The target, a Kazal-like domain-containing protein from Timema (possibly just one domain of it): MLSSSLCRGEGCPEICPSVWQPLCAGVGGVETRTFSNMCQMVAHNCNQEAALVKIKDGVCDKDIQT

The starting antibody Fv: VH: EVQLVESGGGLVQPGGSLRLSCATSGYTFSSYGIHWMRQAPGKGLEWVAGIDLKKDTISHNQRFMDRFTISVDKSTSTAYMQMNSLRAEDTAVYYCAREYPSGKGYYFRRLDVWGQGTLVTVSS VL: DIQMTQSPSSLSASVGDRVTITCRASQDIDFRLNWYQQKPGKAPKLLIYYTFFLQSGVPSRFSGSGSGTDYTLTISSLQPEDFATYYCQQVYSSPYTFGQGTKVEIK

Structure prediction before any mutation:
Amino acid sequence: MLSSSLCRGEGCPEICPSVWQPLCAGVGGVETRTFSNMCQMVAHNCNQEAALVKIKDGVCDKDIQT
Amino acid sequence: EVQLVESGGGLVQPGGSLRLSCATSGYTFSSYGIHWMRQAPGKGLEWVAGIDLKKDTISHNQRFMDRFTISVDKSTSTAYMQMNSLRAEDTAVYYCAREYPSGKGYYFRRLDVWGQGTLVTVSS
Amino acid sequence: DIQMTQSPSSLSASVGDRVTITCRASQDIDFRLNWYQQKPGKAPKLLIYYTFFLQSGVPSRFSGSGSGTDYTLTISSLQPEDFATYYCQQVYSSPYTFGQGTKVEIK
């Protein structure tokens, strides 16, 4: 997965397509957050120097408990 | 406005040489890369070579390495490609393009601005 | 060298159609794939980089997907200005090879 530890924010992508293909991401198998698509997760990791990975397709369990 | 303008193309006989120029403007030349591509008439794109001006590193397609060399002049913000021992199969439009940007962090390498191309015709 | 194989080589479509173009790499390229559009007599124009991201000024009907060796460019509703040839390029390792192109023509 992408790492942005060397140059936060600089050169990070800005525009993702407006497609709904959600995924649940996290670290070590622990669900952290839902992204609307893979592009959004990659952009988040770049801008926040995060290392979230896809755990599963679809929303995280915590985001469908209503 | 970011611009790249190729020049130096023309008609040359087999075995001849040409030097192509890529004049750049509208951005900080030394902070980006420059790549050369070619496209034979009616054919697809082929990557020839590139230079990362921030790291001063050059990469070549080994198919052309013995005959084509790239260089830059930072004082004039111009890239060059010297083509020697030209053959009929080298007939193509040659493009230069800017690589967005070289540096630390994520490498979202891409050719974001292209020149209009310059035609090289190798014919006896 | 990493070979890039596009399919189809050409297609005919009507305005409004959903168009899908695929690009297969001879090895895993870890999302490092770009898409370009080229109209006759013009230089290529960057559409998408790193599989997913739209270049500034590119219409939202364009999207990219894929992983590993298999990548896809999708135009959700084809417009008259989209009739062009499309190329993928891997930027994983030198030489940074292009696919052979996919020509999208009016039906």

The site combines a loop running through target P13, I15, C16 and P17 with a helix bearing M38, C39, V42, A43 and C46. The antibody initially meets it mainly through CDR-H3 and CDR-L2. Binder residues are labelled HC (heavy chain) or LC (light chain), unlabelled residues are the target's, and numbering is sequential along each chain.

All structures here are modelled, and every effect on binding is a computed judgement of the modelled interface, not a measurement. Each design mutates the incumbent, the best design so far, and is compared with it.

## Design 1: HC 108 and LC 50

Mutating F to A at HC position 108 and Y to R at LC position 50 is predicted to weaken binding. HC F108 originally rests against L2, P13 and C46, and LC Y50 against V42. The variant cannot be placed reliably, so its contacts are unknown. Losing aromatic cover over a nonpolar surface is a plausible cause, but the mutations cannot be judged separately.

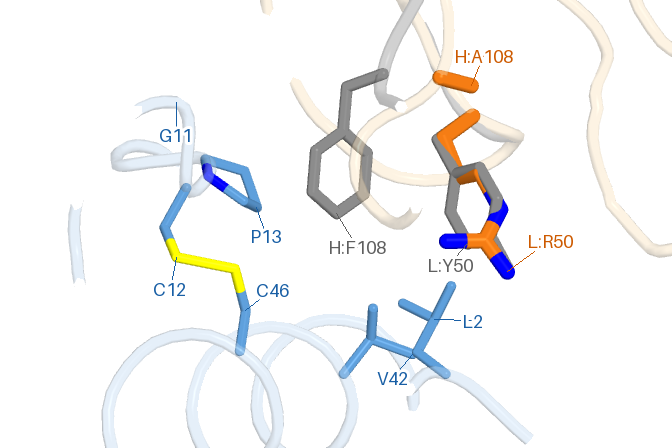
HC F108A and LC Y50R overlaid on the earlier pose near P13, V42 and C46, with old side chains gray, new ones orange and target residues blue. Throughout, dashed lines are the polar contacts of just the one model drawn; a bond that most other predictions lack is treated as absent in the text.

## Design 2: HC 105 and LC 52

Together, G to H at HC position 105 and F to W at LC position 52 are predicted to strengthen binding greatly. Where glycine had no stable contact, HC H105 hydrogen-bonds to the E10 backbone and lies against C12 and C46. LC W52 keeps phenylalanine's contacts with M38 and C39, and its larger ring also reaches P17 and V42. The binder repositions, and LC L54 loses P17. Either mutation could drive the gain, and both carry forward in the new incumbent.

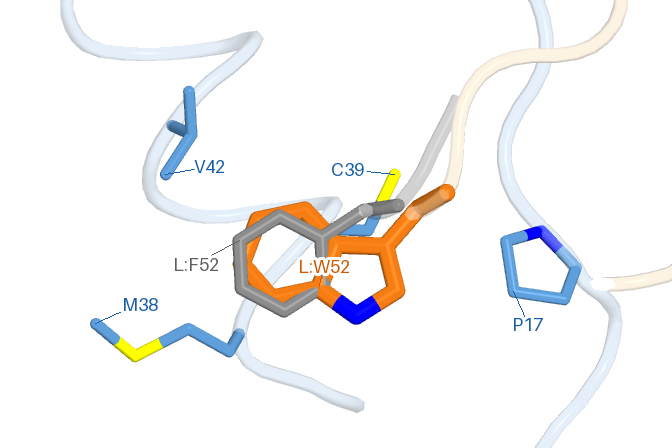
LC F52W beside P17, M38, C39 and V42.

## Design 3: HC 101 and 108

The HC mutations P to F at position 101 and F to H at position 108 are predicted to be highly damaging. In the incumbent, HC P101 touches G11, while HC F108 covers P13, V42 and C46. No trustworthy pose emerges for the variant. Replacing proline may loosen the loop, and histidine may be too polar for that patch.

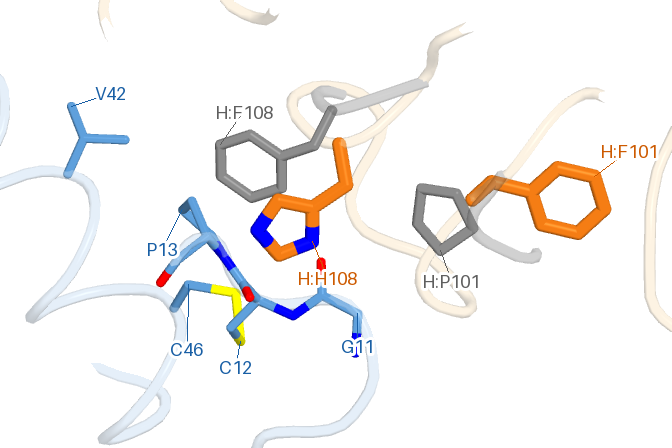
HC P101F and F108H superimposed on the earlier pose near G11, P13, V42 and C46.

## Design 4: LC 54

Changing L to F at LC position 54 is predicted to improve binding. Like leucine, LC F54 touches I15 and forms a backbone-to-backbone hydrogen bond with it, but the ring extends to C16 and P17. Broader nonpolar contact with the loop probably explains the gain. This design becomes the incumbent.

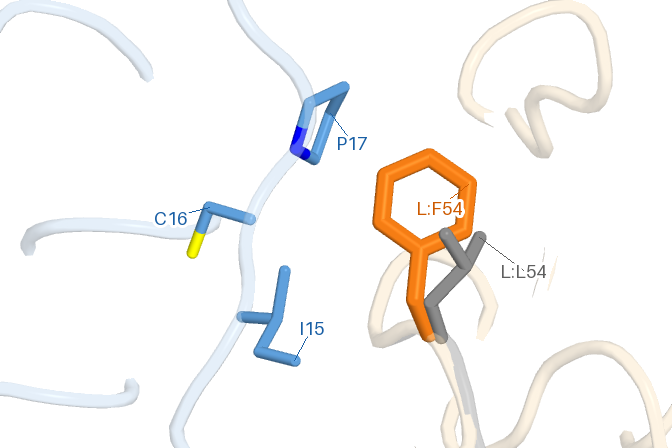
LC L54F alongside I15, C16 and P17.

## Design 5: LC 53 and 54

On the LC, F to I at position 53 with F to Y at position 54 is predicted to be deleterious. LC F53 bridges loop and helix, touching P13, C16, C39, V42 and A43; isoleucine keeps only P13. LC Y54 preserves its predecessor's contacts, making position 53 the likelier cause. LC Y49 also loses P13, although HC Y100 gains G11 and LC W52 regains P17.

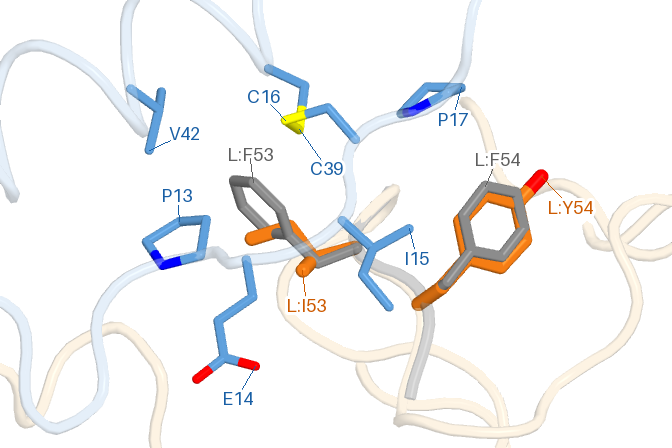
LC F53I and F54Y near P13, I15, C16, P17, C39 and V42.

## Design 6: LC 53 and 54

Pairing F to Y at LC position 53 with F to W at LC position 54 is predicted to impair binding. LC Y53 retains P13, C16 and C39 and hydrogen-bonds to the C39 backbone, but gives up V42 and A43. LC W54 keeps the nonpolar contacts without the I15 hydrogen bond. Even with new hydrogen bonds from HC Y32 to E10 and HC R110 to G11, the larger rings appear to fit less well.

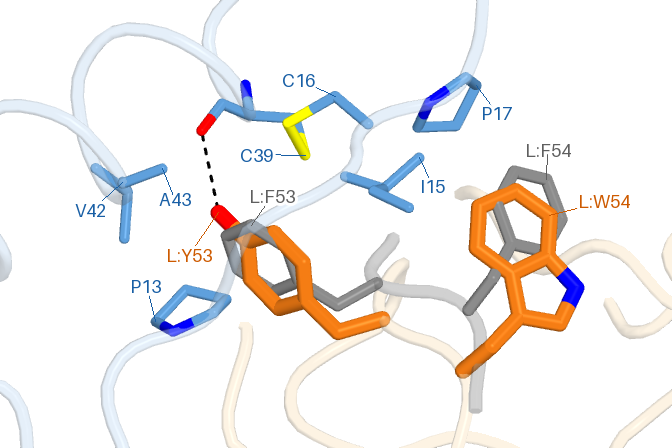
LC F53Y and F54W among P13, I15, C16, P17, C39, V42 and A43.

## Design 7: LC 52 and 53

With W to K at LC position 52 and F to Y at LC position 53, binding is predicted to weaken sharply. The original rings jointly cover M38, C39, V42 and A43 on the helix, and the variant's placement is too uncertain to read. A flexible, charged lysine seems poorly suited to this surface, though the tyrosine may contribute too.

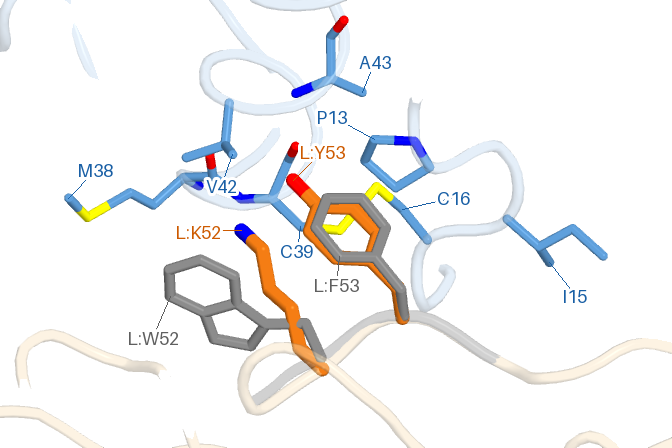
LC W52K and F53Y laid over the earlier pose near P13, C16, M38, C39 and V42.

## Design 8: LC 53

Alone, F to I at LC position 53 is predicted to be damaging. As in design 5, only P13 remains in contact, and LC Y49 loses its own hold on P13. Gains from HC Y32 at E10 and LC W52 at P17 do not compensate. Hydrophobicity seems insufficient here: the branched side chain lacks the ring's reach across to the helix.

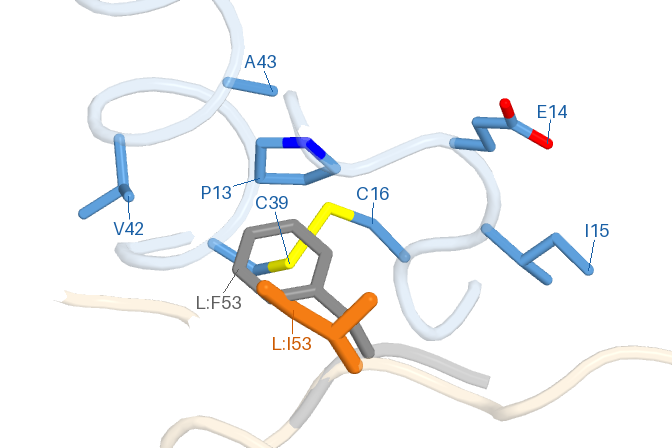
LC F53I with P13, C16, C39, V42 and A43.

## Design 9: HC 101

The mutation P to Q at HC position 101 is predicted to impair binding severely. Glutamine loses proline's contact with G11. HC S102 now touches G11 and hydrogen-bonds to its backbone, but HC H105 loses both its E10 hydrogen bond and a contact with G11. Because proline restricts backbone geometry, it may serve to position its CDR-H3 neighbours.

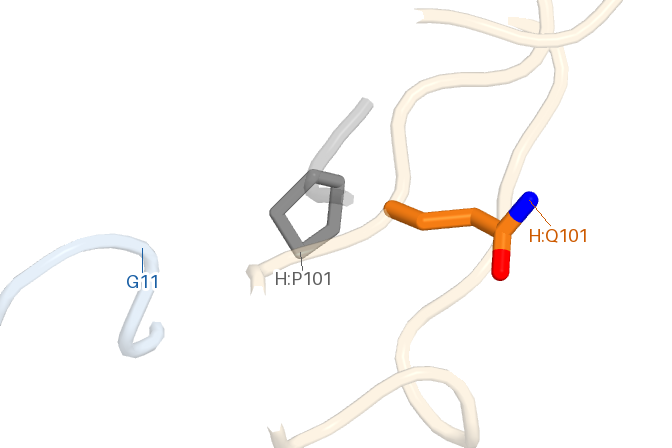
HC P101Q near G11.

## Design 10: HC 104 and LC 31

Combining K to N at HC position 104 with F to K at LC position 31 is predicted to weaken binding. HC K104 forms a salt bridge with E49, whereas uncharged asparagine merely grazes C7. LC F31 lies against M38, a contact lysine does not maintain, and LC Y50 loses V42. Both charge pairing and nonpolar contact suffer, so neither mutation can be singled out.

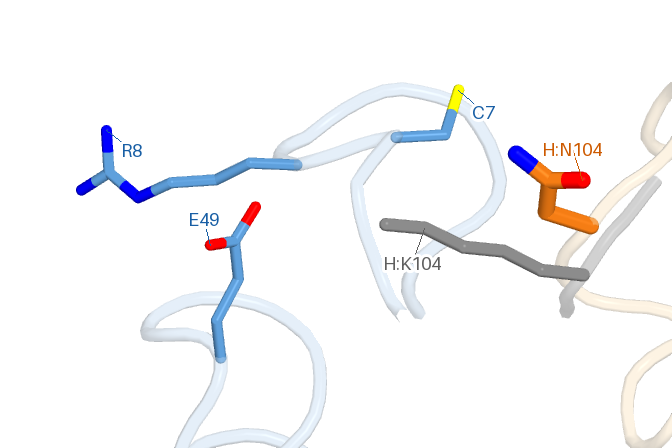
HC K104N with C7, R8 and E49.

## Design 11: HC 108 and LC 53

Here F to Y at HC position 108 accompanies F to T at LC position 53, and the pair is predicted to be strongly deleterious. HC Y108 keeps P13, V42 and C46, but LC T53 reaches only P13. Added contacts from HC Y32, HC R110 and LC W52 do not rescue it. The small, polar threonine is the likelier culprit, though tyrosine is not tested alone.

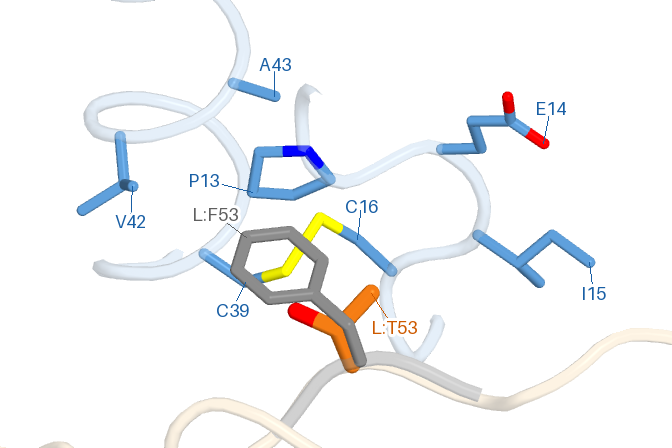
LC F53T near P13, C16, C39, V42 and A43.

## Design 12: HC 108 and LC 53

Mutating F to Y at HC position 108 and F to Q at LC position 53 is predicted to weaken binding greatly. Both phenylalanines touch P13 and V42 in the incumbent, but the variant yields no dependable pose. The result is consistent with this shared nonpolar patch disfavouring polar groups.

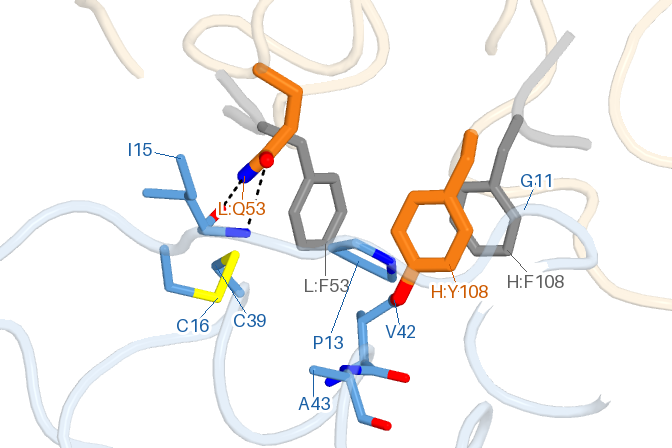
HC F108Y and LC F53Q with P13, C16, C39, V42, A43 and C46.

## Design 13: LC 49

Changing Y to P at LC position 49 is predicted to be very damaging. This framework residue, just before CDR-L2, loses its contact with P13. Proline also lacks a backbone NH and could distort the start of the loop. HC Y100 and HC R110 gain hydrogen bonds to the G11 backbone as HC H105 leaves G11, evidently a poor exchange for these costs.

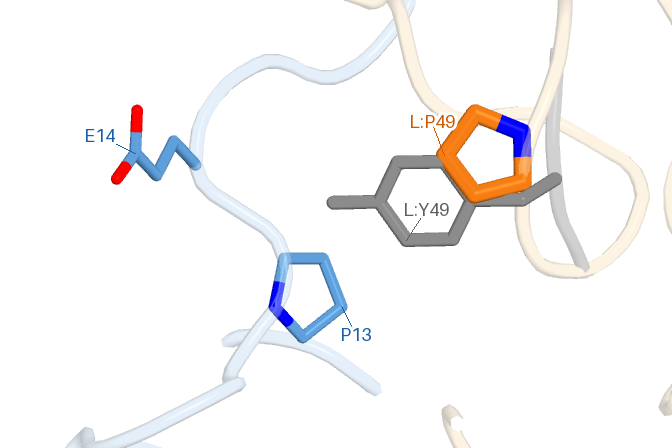
LC Y49P beside P13 and E14.

## Design 14: HC 101 and LC 54

Together, P to K at HC position 101 and F to Y at LC position 54 are predicted to impair binding substantially. HC K101 loses G11, HC H105 loses E10 and G11, and the HC K104 salt bridge disappears. LC Y54 touches only I15, without the hydrogen bond. Since that tyrosine kept its contacts in design 5, and the CDR-H3 disruption echoes design 9, losing proline is the stronger suspect.

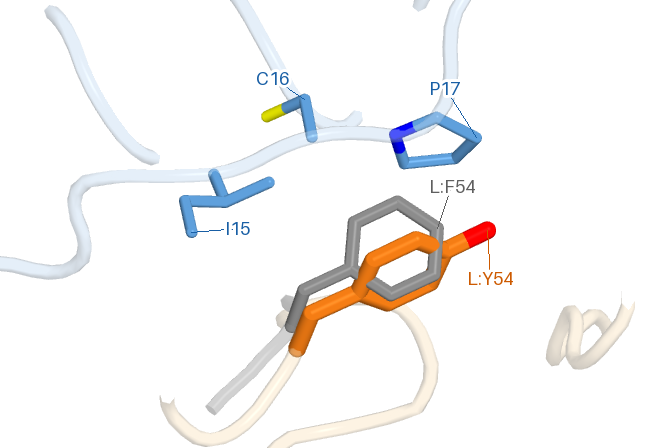
LC F54Y next to I15, C16 and P17.

## Design 15: LC 54

The mutation F to V at LC position 54 is predicted to be deleterious. Valine holds none of the contacts with I15, C16 or P17, and even the backbone hydrogen bond goes. This suggests that a side chain with enough reach helps keep the two backbones together.

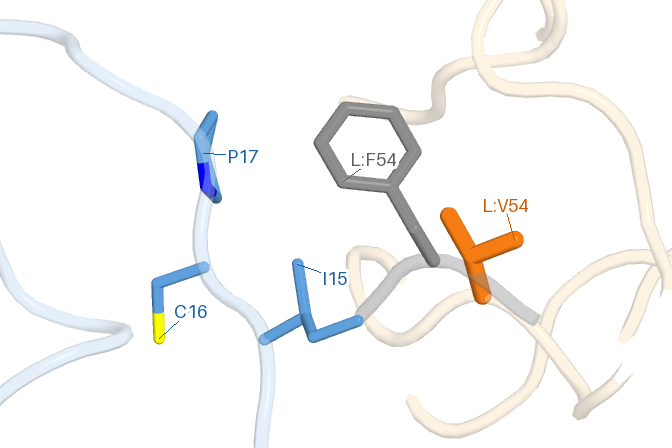
LC F54V with I15, C16 and P17.

## Design 16: LC 49

With Y to D at LC position 49, binding is predicted to weaken markedly. Aspartate abandons P13 for a salt bridge with R8, and the binder settles differently. HC P101 loses G11, while HC H105 loses E10 and G11. An attractive new charge pair apparently comes at the expense of the wider interface.

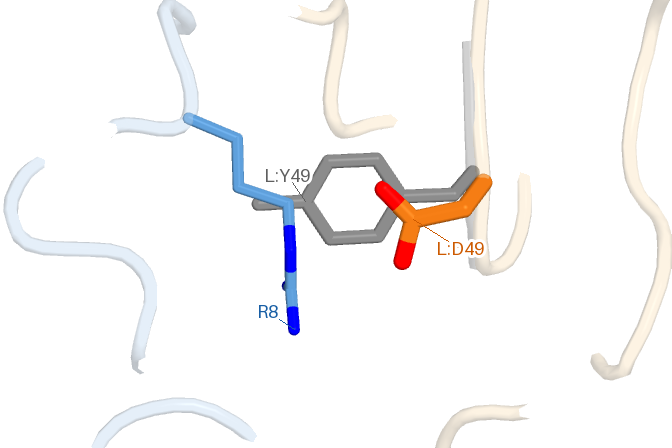
LC Y49D near R8, with the old binder superimposed on the new pose.

## Design 17: LC 49 and 56

On the LC, Y to I at position 49 with S to R at position 56 is predicted to be beneficial. LC I49 keeps P13, so an aromatic ring seems unnecessary there. LC R56 just brushes I15, where serine had no stable contact. HC Y100 now touches G11 and hydrogen-bonds to its backbone, while HC H105 trades G11 for G9. These changes do not reveal which mutation helps, and both enter the new incumbent.

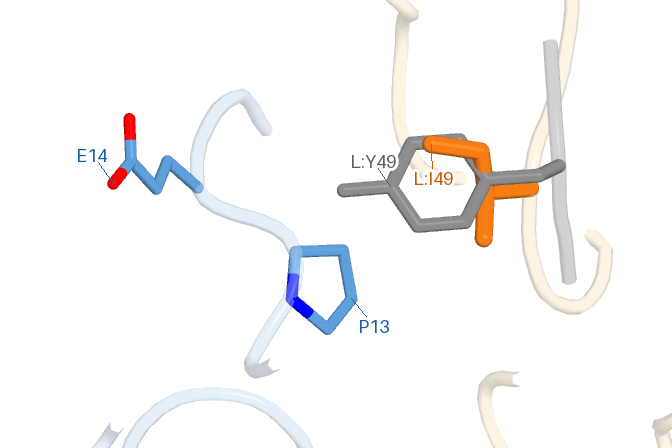
LC Y49I beside P13 and E14.

## Design 18: LC 50

Changing Y to L at LC position 50 is predicted to be highly deleterious. Tyrosine rests against V42, which leucine hardly reaches. HC Y100 loses its G11 hydrogen bond, HC P101 its G11 contact and HC K104 its salt bridge. These wider losses suggest that the ring helps seat CDR-H3.

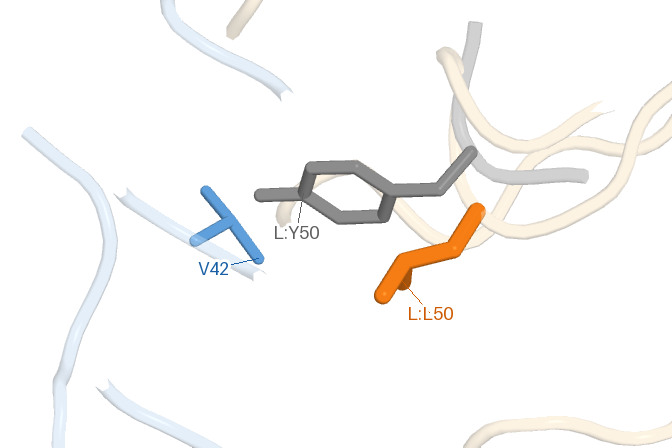
LC Y50L next to V42.

## What the target asks of a binder

Design 17 is the best overall, with a confidently modelled interface and predicted binding far better than at the start. It carries HC H105 and LC I49, W52, F54 and R56.

Its sequence: VH: EVQLVESGGGLVQPGGSLRLSCATSGYTFSSYGIHWMRQAPGKGLEWVAGIDLKKDTISHNQRFMDRFTISVDKSTSTAYMQMNSLRAEDTAVYYCAREYPSGKHYYFRRLDVWGQGTLVTVSS VL: DIQMTQSPSSLSASVGDRVTITCRASQDIDFRLNWYQQKPGKAPKLLIIYTWFFQRGVPSRFSGSGSGTDYTLTISSLQPEDFATYYCQQVYSSPYTFGQGTKVEIK

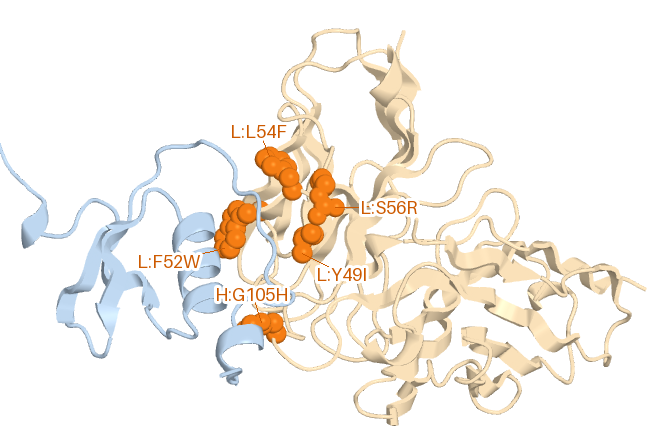
The final complex, with the target pale blue, the binder pale orange and side chains that differ from the start as orange spheres.

The predictions favor aromatic cover of the nonpolar surface between the target's loop and helix. LC F53 bridges the two, flanked by LC W52 and Y50 on the helix and HC F108 over P13, V42 and C46, with LC F31 on M38. LC position 54 does best with phenylalanine, which covers I15 through P17 while preserving the backbone hydrogen bond. LC position 49 appears to need a hydrophobic side chain that reaches P13.

Along the loop from G9 to C12, the favored design offers backbone hydrogen bonds from HC Y100, H105 and R110, with HC P101 probably holding CDR-H3 in shape. HC K104 supplies a positive charge for E49. Support for HC H105, K104 and F108 and for LC F31, I49, W52 and R56 comes only from paired mutations, so their individual contributions remain uncertain.

The predictions argue against smaller or polar replacements for the central rings, against replacing HC P101, and against proline or aspartate at LC position 49. They also disfavor gaining a hydrogen bond or salt bridge at the cost of the existing nonpolar fit.